Client: The target is a phage tail assembly chaperone from Rhizobium.

Target sequence: MPEEAEPQGWDGYLWRAWNALKFDRNYPGMGGETPISYTAYARYADDHGIRGEEFEFFLKMMQAIDDEWLSWRAEQRRREEEASKNRRNA

Starting nanobody sequence: QVQLQESGGGLVQAGGSLRLSCAASAANVLVAVMGWYRQAPGKERAAAAAAVGDLTLEAADSVKGRFTISRDNAKNTVYLQMNSLKPEDTAVYYCAAWVITRGPSIYWGQGTQVTVSS

Predicted structure:
Amino acid sequence: MPEEAEPQGWDGYLWRAWNALKFDRNYPGMGGETPISYTAYARYADDHGIRGEEFEFFLKMMQAIDDEWLSWRAEQRRREEEASKNRRNA
Amino acid sequence: QVQLQESGGGLVQAGGSLRLSCAASAANVLVAVMGWYRQAPGKERAAAAAAVGDLTLEAADSVKGRFTISRDNAKNTVYLQMNSLKPEDTAVYYCAAWVITRGPSIYWGQGTQVTVSS
């Protein structure tokens, strides 16, 4: 099973959580996506036996990834808006 | 498309130190996580350390306090400082990078050999 053969270390479990949770946010049509909720992380962690100090690290890492993604998305929207403005002026 | 360039491996005596580096070349993608794995002869590849933004994560108790990961986000470069090296640290060390915004999720370096002699 090639897809299930991905590494099982820290990257595997964070990656699976990200893919499970990345849609548990608001995706407005004009952008401005919201963060993945604490409740989503907590439910995922409970379902997968992630507790205590492991949960504290899990939450910290996932929120850092989400912060990076949200920042990157904001920059993408800015670039797309600028490109659209240039097309109208041309 | 992400390419990883590793450096810094080699032969060192027990108790010595090495510093590995890995630079990711990536355009128009987010490299969210960078880290190091190692594979000793006859063993499975295992996580050693990771960095997410400014956060660091040590992967195993056996390297805790001896290995320190750091990341220069402006250069998409991650470093692994390995101190108090032991013969059991002998392995091929692989840099890995996660891209969470496009296609395949993980990219690997070619690996750099670290050999610790007693």

All structures and binding effects discussed here are computed predictions, not experimental measurements.

The first step is L30G in the binder's CDR1. How does it fare?

Consultant: The calculation has no real preference between it and the start. Binder L30 lies against target E68, W69 and W72, and glycine removes that side chain. The variant cannot be placed reliably on the target, so contacts cannot explain why the loss is tolerated. The starting design stays.

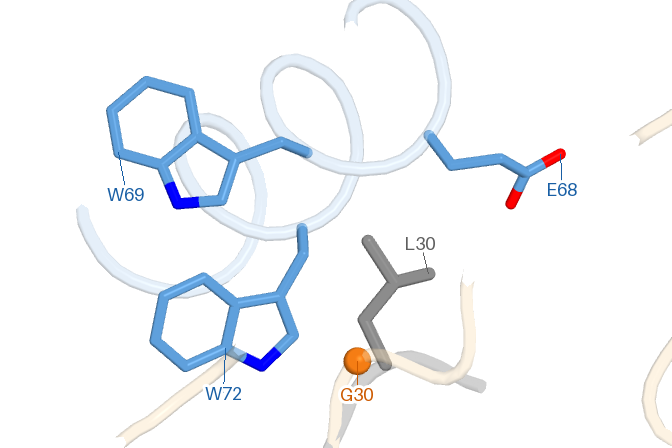
L30G near target E68, W69 and W72, with the old side chain in gray, the new residue in orange and target residues in blue. Dashes in these pictures mark polar contacts in a single prediction; only those that persist from model to model count as bonds in the text.

Client: What about G35Q in CDR1, with V52I and T56S in CDR2?

Consultant: The set is neither favored nor disfavored, and is dropped. At the start, binder V52 sits against target M61, A64 and I65, binder G35 grazes target W10, and binder T56 has no lasting contact. Where the new side chains would sit is uncertain.

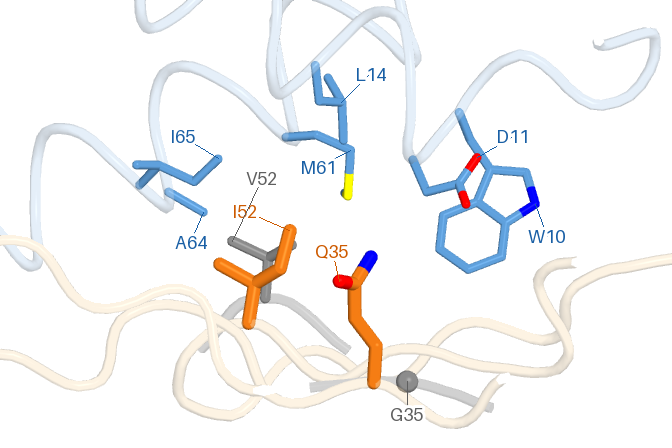
V52I and G35Q with target W10, D11, L14, M61, A64 and I65.

Client: And S105A in CDR3?

Consultant: It comes out about level, so serine stays. Binder S105 only brushes target W15. Alanine removes its hydroxyl, but there is no dependable model of the resulting contacts.

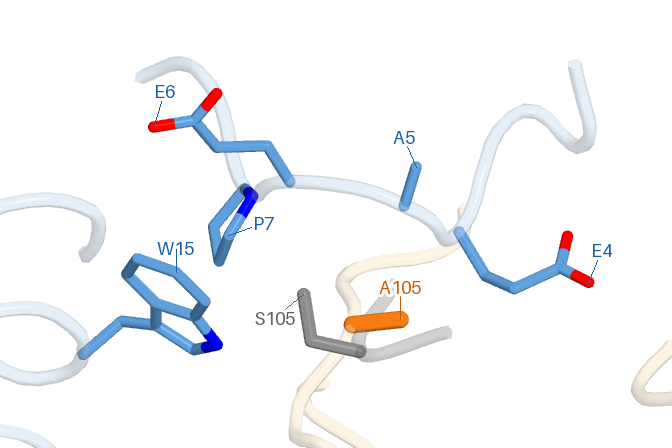
S105A with target E4, A5, E6, P7 and W15.

Client: What happens with L30M, G35R and L55G together?

Consultant: The calculation disfavors them, and they are discarded. Methionine alters the side chain facing target E68, W69 and W72. Arginine adds bulk and charge near target W10, and glycine removes the CDR2 leucine resting on target K60, M61 and A64. Any of these could hurt, but the variant's placement is uncertain and no replacement can be singled out.

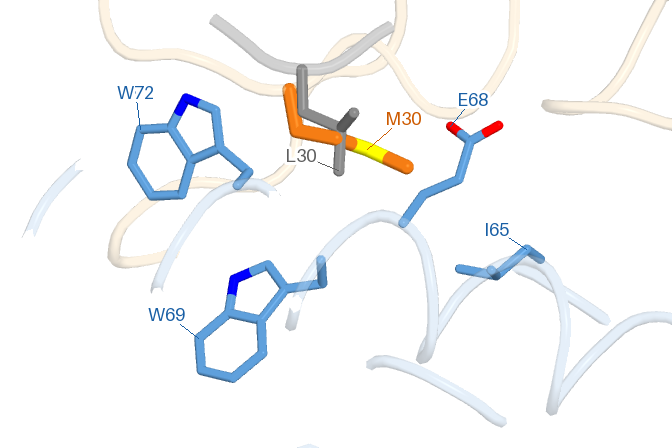
L30M with target I65, E68, W69 and W72.

Client: How does V29L in CDR1 compare?

Consultant: The calculation is indifferent to it. Binder V29 only just reaches target W72, and no trustworthy pose shows whether the longer leucine gets closer. The start remains the best design so far.

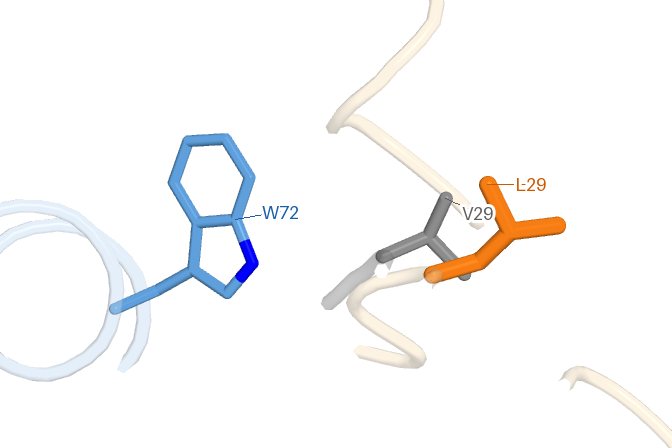
V29L beside target W72.

Client: And L55V alone?

Consultant: That is roughly a tie, and leucine is retained. At binder position 55, the shorter valine still meets target K60 and A64 but loses M61. This suggests that reaching M61 from here is not essential.

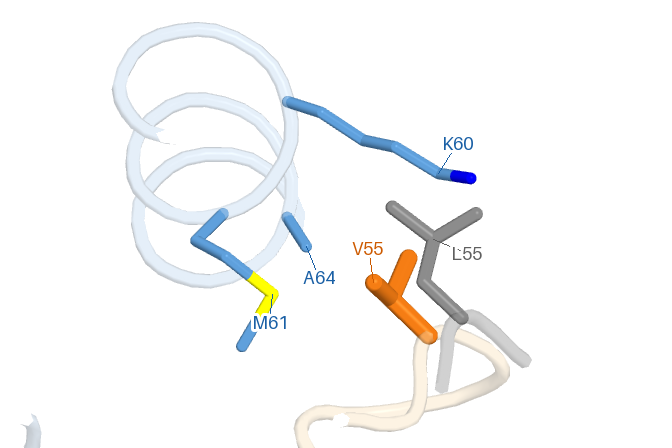
L55V with target K60, M61 and A64.

Client: What of A32L, A50V and W98M, one in each CDR?

Consultant: This step is favored by the calculation, and all three replacements enter the best design so far. Binder A32 hardly reaches target I65, whereas leucine lies against I65, E68 and W69. Binder V50 keeps the contact with target W10 and adds M61.

There are losses too. Binder W98 covers target W10, D11, L14 and W15, while methionine keeps only W15, and binder L30 loses target E68. Fuller nonpolar packing at 32 and 50 plausibly outweighs this, though the step does not separate the three effects.

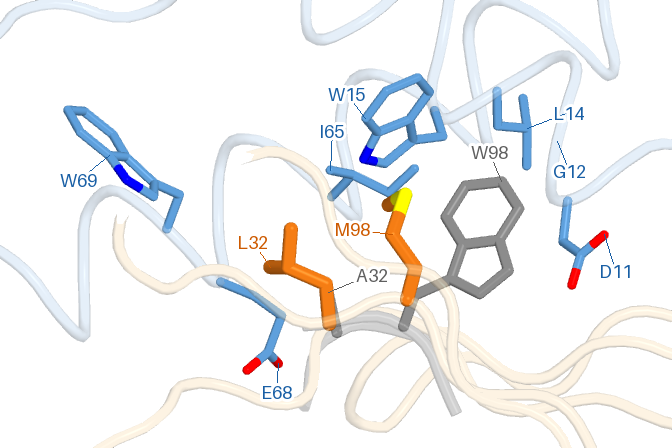
W98M and A32L with target D11, L14, W15, I65, E68 and W69.

Client: On that design, what does P104T in CDR3 do?

Consultant: The calculation strongly favors it, and it is carried forward. Binder P104 simply rests on target W15. Threonine hydrogen-bonds to W15 through its backbone, and both hydrogen-bonds to and packs against target W18. Binder M98 also gains contact with W18.

Proline has a constrained backbone with no amide hydrogen. Threonine frees that backbone and brings a hydroxyl and a methyl, which probably suit tryptophans because each offers a polar NH beside a broad nonpolar face.

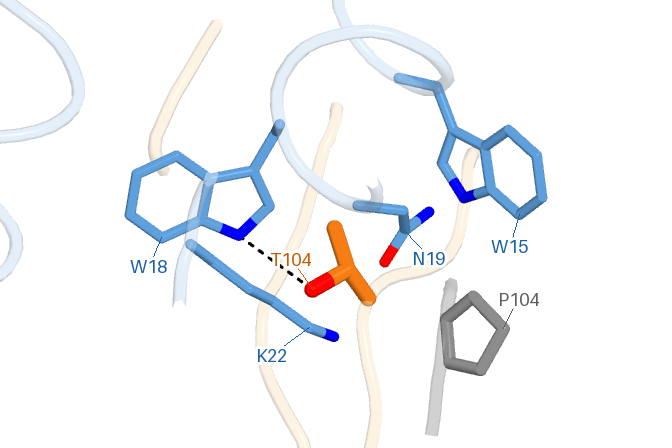
P104T with target W15, W18, N19 and K22.

Client: How about L32I?

Consultant: Neither isomer is clearly favored, so leucine stays. In this comparison both touch target I65, and with isoleucine, binder I100 gains contact with target W18 and W69. The position of the side chain's branch seems to matter little.

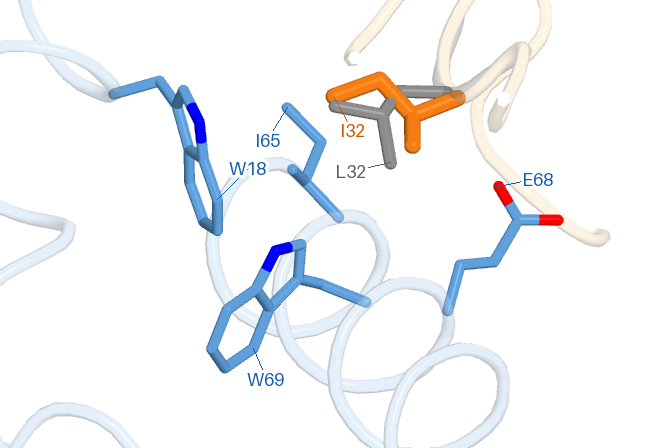
L32I with target W18, I65, E68 and W69.

Client: And V50A with T101G and R102Y in CDR3?

Consultant: That combination is heavily disfavored and is not kept. Binder position 50 touches target W10 either way, and positions 101 and 102 have no stable target contact before or after. Binder M98 loses target W18, while binder I100 gains it and binder T104 adds packing against target W15. These exchanges do not explain so large a drop. Less bulk at 50 or an altered CDR3 shape might.

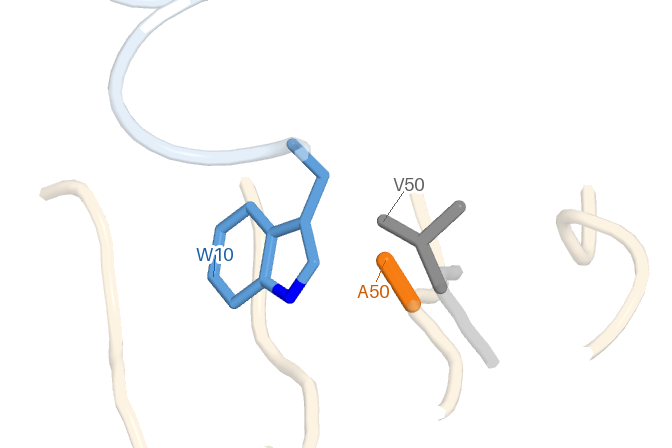
V50A beside target W10.

Client: What does T104D give?

Consultant: A design the calculation strongly disfavors, so threonine remains. Aspartate forms a salt bridge with target K22, but gives up the hydrogen bonds to target W15 and W18 and the packing against W18. A charge pair is apparently a poor substitute for fitting these aromatic rings.

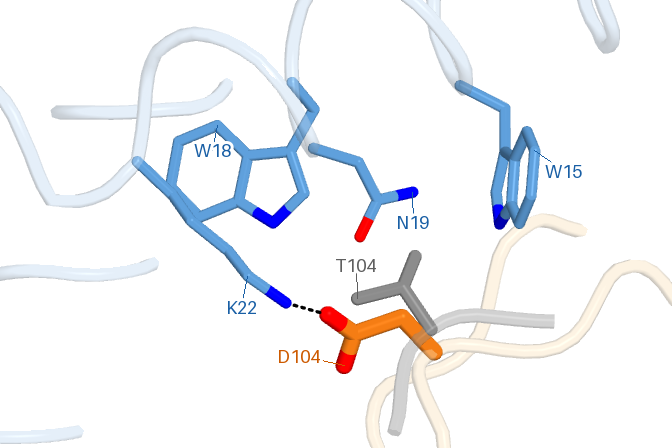
T104D with target W15, W18, N19 and K22.

Client: And I106S, further along CDR3?

Consultant: It is disfavored by a wide margin, and isoleucine stays. Binder I106 sits against target D11 and W15, whereas serine only skims those residues and target E3, E4 and A5. The likely cost is the loss of nonpolar bulk against the tryptophan.

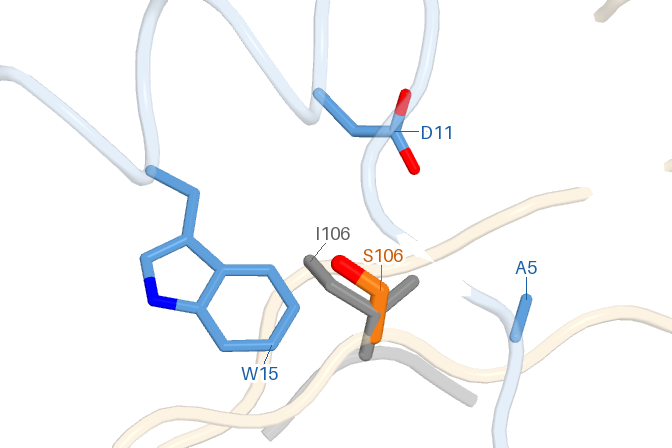
I106S with target A5, D11 and W15.

Client: What if I106S comes with T56P and E58I in CDR2?

Consultant: The calculation disfavors this too, and none is adopted. Binder positions 56 and 58 have no persistent target contact in either form, and S106 again makes only glancing ones. Binder V52 and L57 gain target M61, while V52 loses target A64. Given its effect alone, I106S is the likeliest cause.

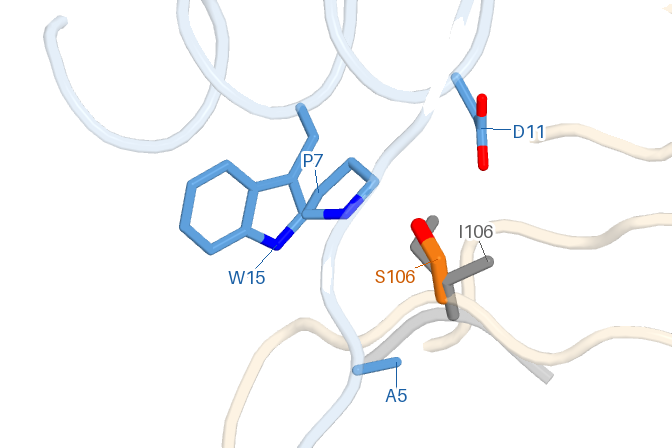
I106S with target A5, P7, D11 and W15.

Client: How does T104S fare?

Consultant: Serine is disfavored, so T104 is kept. The backbone hydrogen bond to target W15 survives, but serine bonds to target N19 in place of W18 and no longer packs against W18. Binder V50 gains target M61 without making up the difference. Serine lacks only threonine's methyl, so that group probably helps seat the residue on the ring.

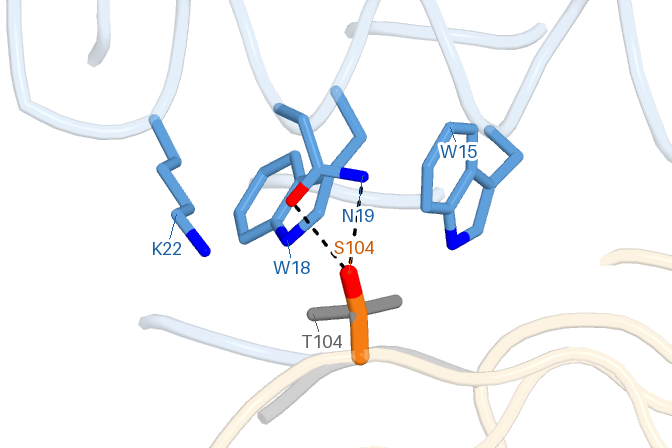
T104S with target W15, W18, N19 and K22.

Client: What about L32Q with L55I and L57V?

Consultant: The calculation weighs heavily against this set, and it is dropped. Binder Q32 trades packing against target I65 for a hydrogen bond to its backbone. Binder I55 keeps target K60 but loses M61, while binder V57 newly meets target F57 and M61.

The whole binder also shifts. Its V52 gains target M61 and its I100 gains target W18, but its V33 leaves target W10, and its framework Y37 loses target G9 and a hydrogen bond to the W10 backbone. That disruption around W10 may be the cost, though it cannot be assigned to one replacement.

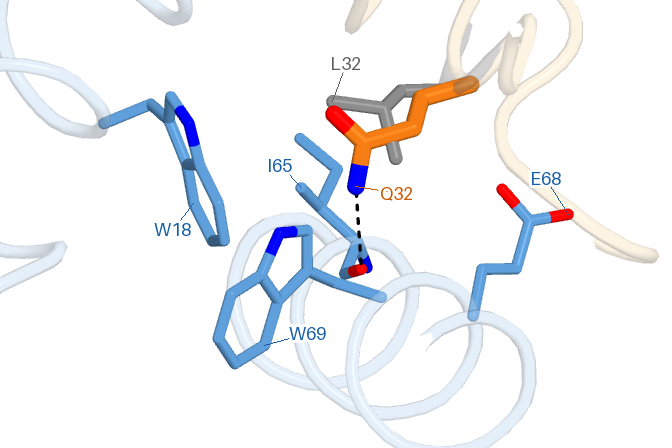
L32Q with target W18, I65, E68 and W69.

Client: And L57T by itself?

Consultant: It is favored by the calculation and becomes the best design so far. Binder L57 has no settled contact, while T57 hydrogen-bonds through its backbone to target K60. Binder A49 gains a backbone hydrogen bond to target W10, binder V50 reaches target M61, and binder T56 takes over from L55 against K60. Binder T104 loses its hydrogen bond to target W18.

Since the new bonds use the binder's backbone, threonine may act indirectly, letting CDR2 settle differently against the target.

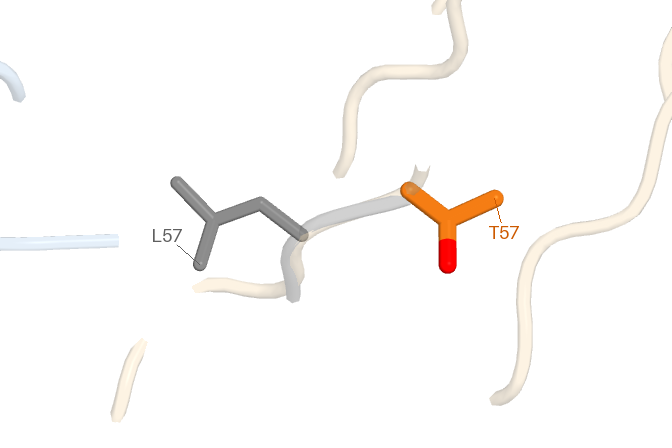
L57T, with the old binder laid onto the new pose and no target residue near enough to draw.

Client: What does V50A do alone on this design?

Consultant: It is strongly disfavored, and valine is retained. Alanine still touches target W10 but no longer reaches M61. Binder T56 also loses target K60, M61 and A64, although binder L55 picks up K60 and M61 and binder T57 meets target F57. Valine seems to fill space beside W10 and support the arrangement of CDR2, which could also account for the earlier drop involving V50A.

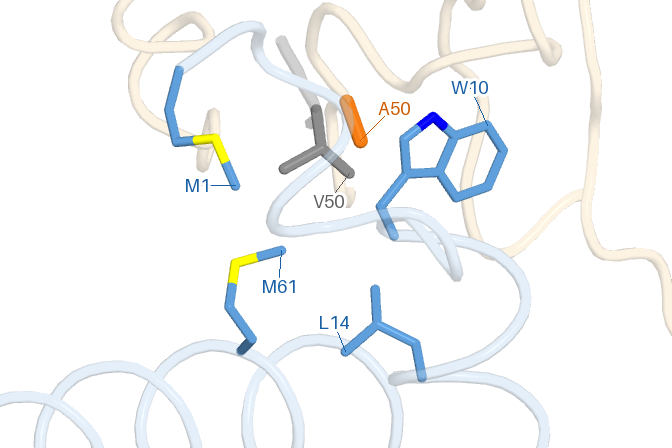
V50A with target M1, W10, L14 and M61.

Client: And L32I, now that T57 is present?

Consultant: The calculation again rates the two about equally, and leucine stays. Both touch target I65 and W69, with leucine also reaching W18 and isoleucine E68. Either appears to supply enough nonpolar surface.

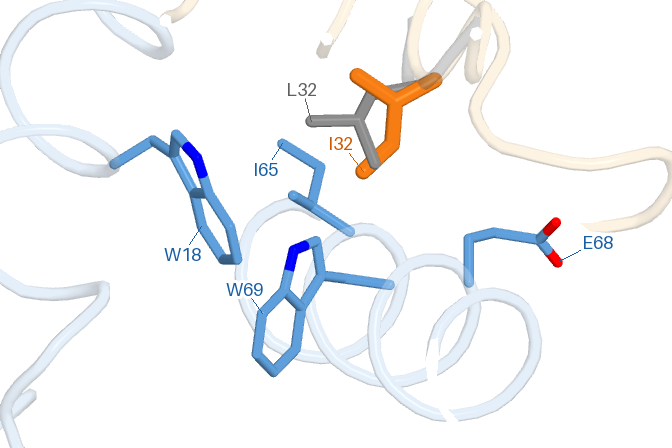
L32I in the T57 design, with target W18, I65, E68 and W69.

Client: Which design is best overall?

Consultant: The one carrying A32L, A50V, L57T, W98M and P104T. The calculation strongly favors it over the start, and its interface is predicted with confidence.

Final sequence: QVQLQESGGGLVQAGGSLRLSCAASAANVLVLVMGWYRQAPGKERAAAAVAVGDLTTEAADSVKGRFTISRDNAKNTVYLQMNSLKPEDTAVYYCAAMVITRGTSIYWGQGTQVTVSS

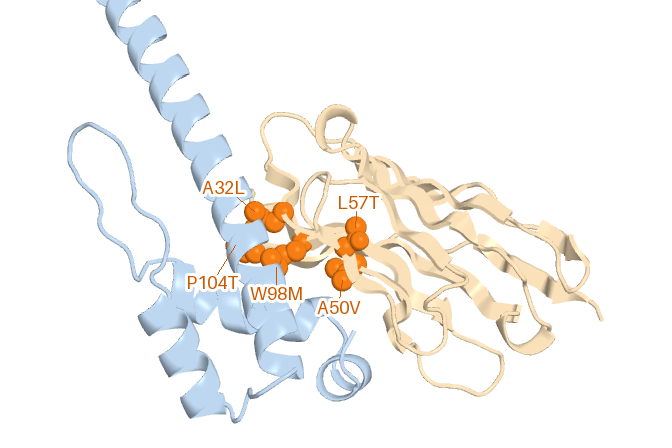
The whole final complex, with the target in pale blue, the binder in pale orange and side chains that differ from the start as orange spheres.

Client: So what does this target want from a binder?

Consultant: The predictions favor nonpolar coverage of the tryptophans and neighboring residues on its helices, supported by hydrogen bonds. The clearest preferences, each isolated by a single replacement, are at four binder positions. Threonine at 104 fits target W15 and W18, isoleucine at 106 covers D11 and W15, and valine at 50 spans W10 and M61. Threonine at 57 comes with a backbone bond to target K60.

At binder position 32, leucine and isoleucine serve about equally against target I65 and W69. Binder M98 touches target W15, but its own contribution is unknown. Binder V33 and Y37 sit against target W10, with Y37 also hydrogen-bonding to D11, and binder I100 meets target W18 and W72. These three are never varied, so the case for keeping them rests on modelled contacts alone.

The predictions disfavor shrinking binder position 50 to alanine or 106 to serine, and prefer threonine to proline, serine or aspartate at 104. They also disfavor the combination that shifts the binder and loosens its contacts around target W10. Above all, they argue against trading away packing for a new hydrogen bond or salt bridge at 104, and perhaps at 32.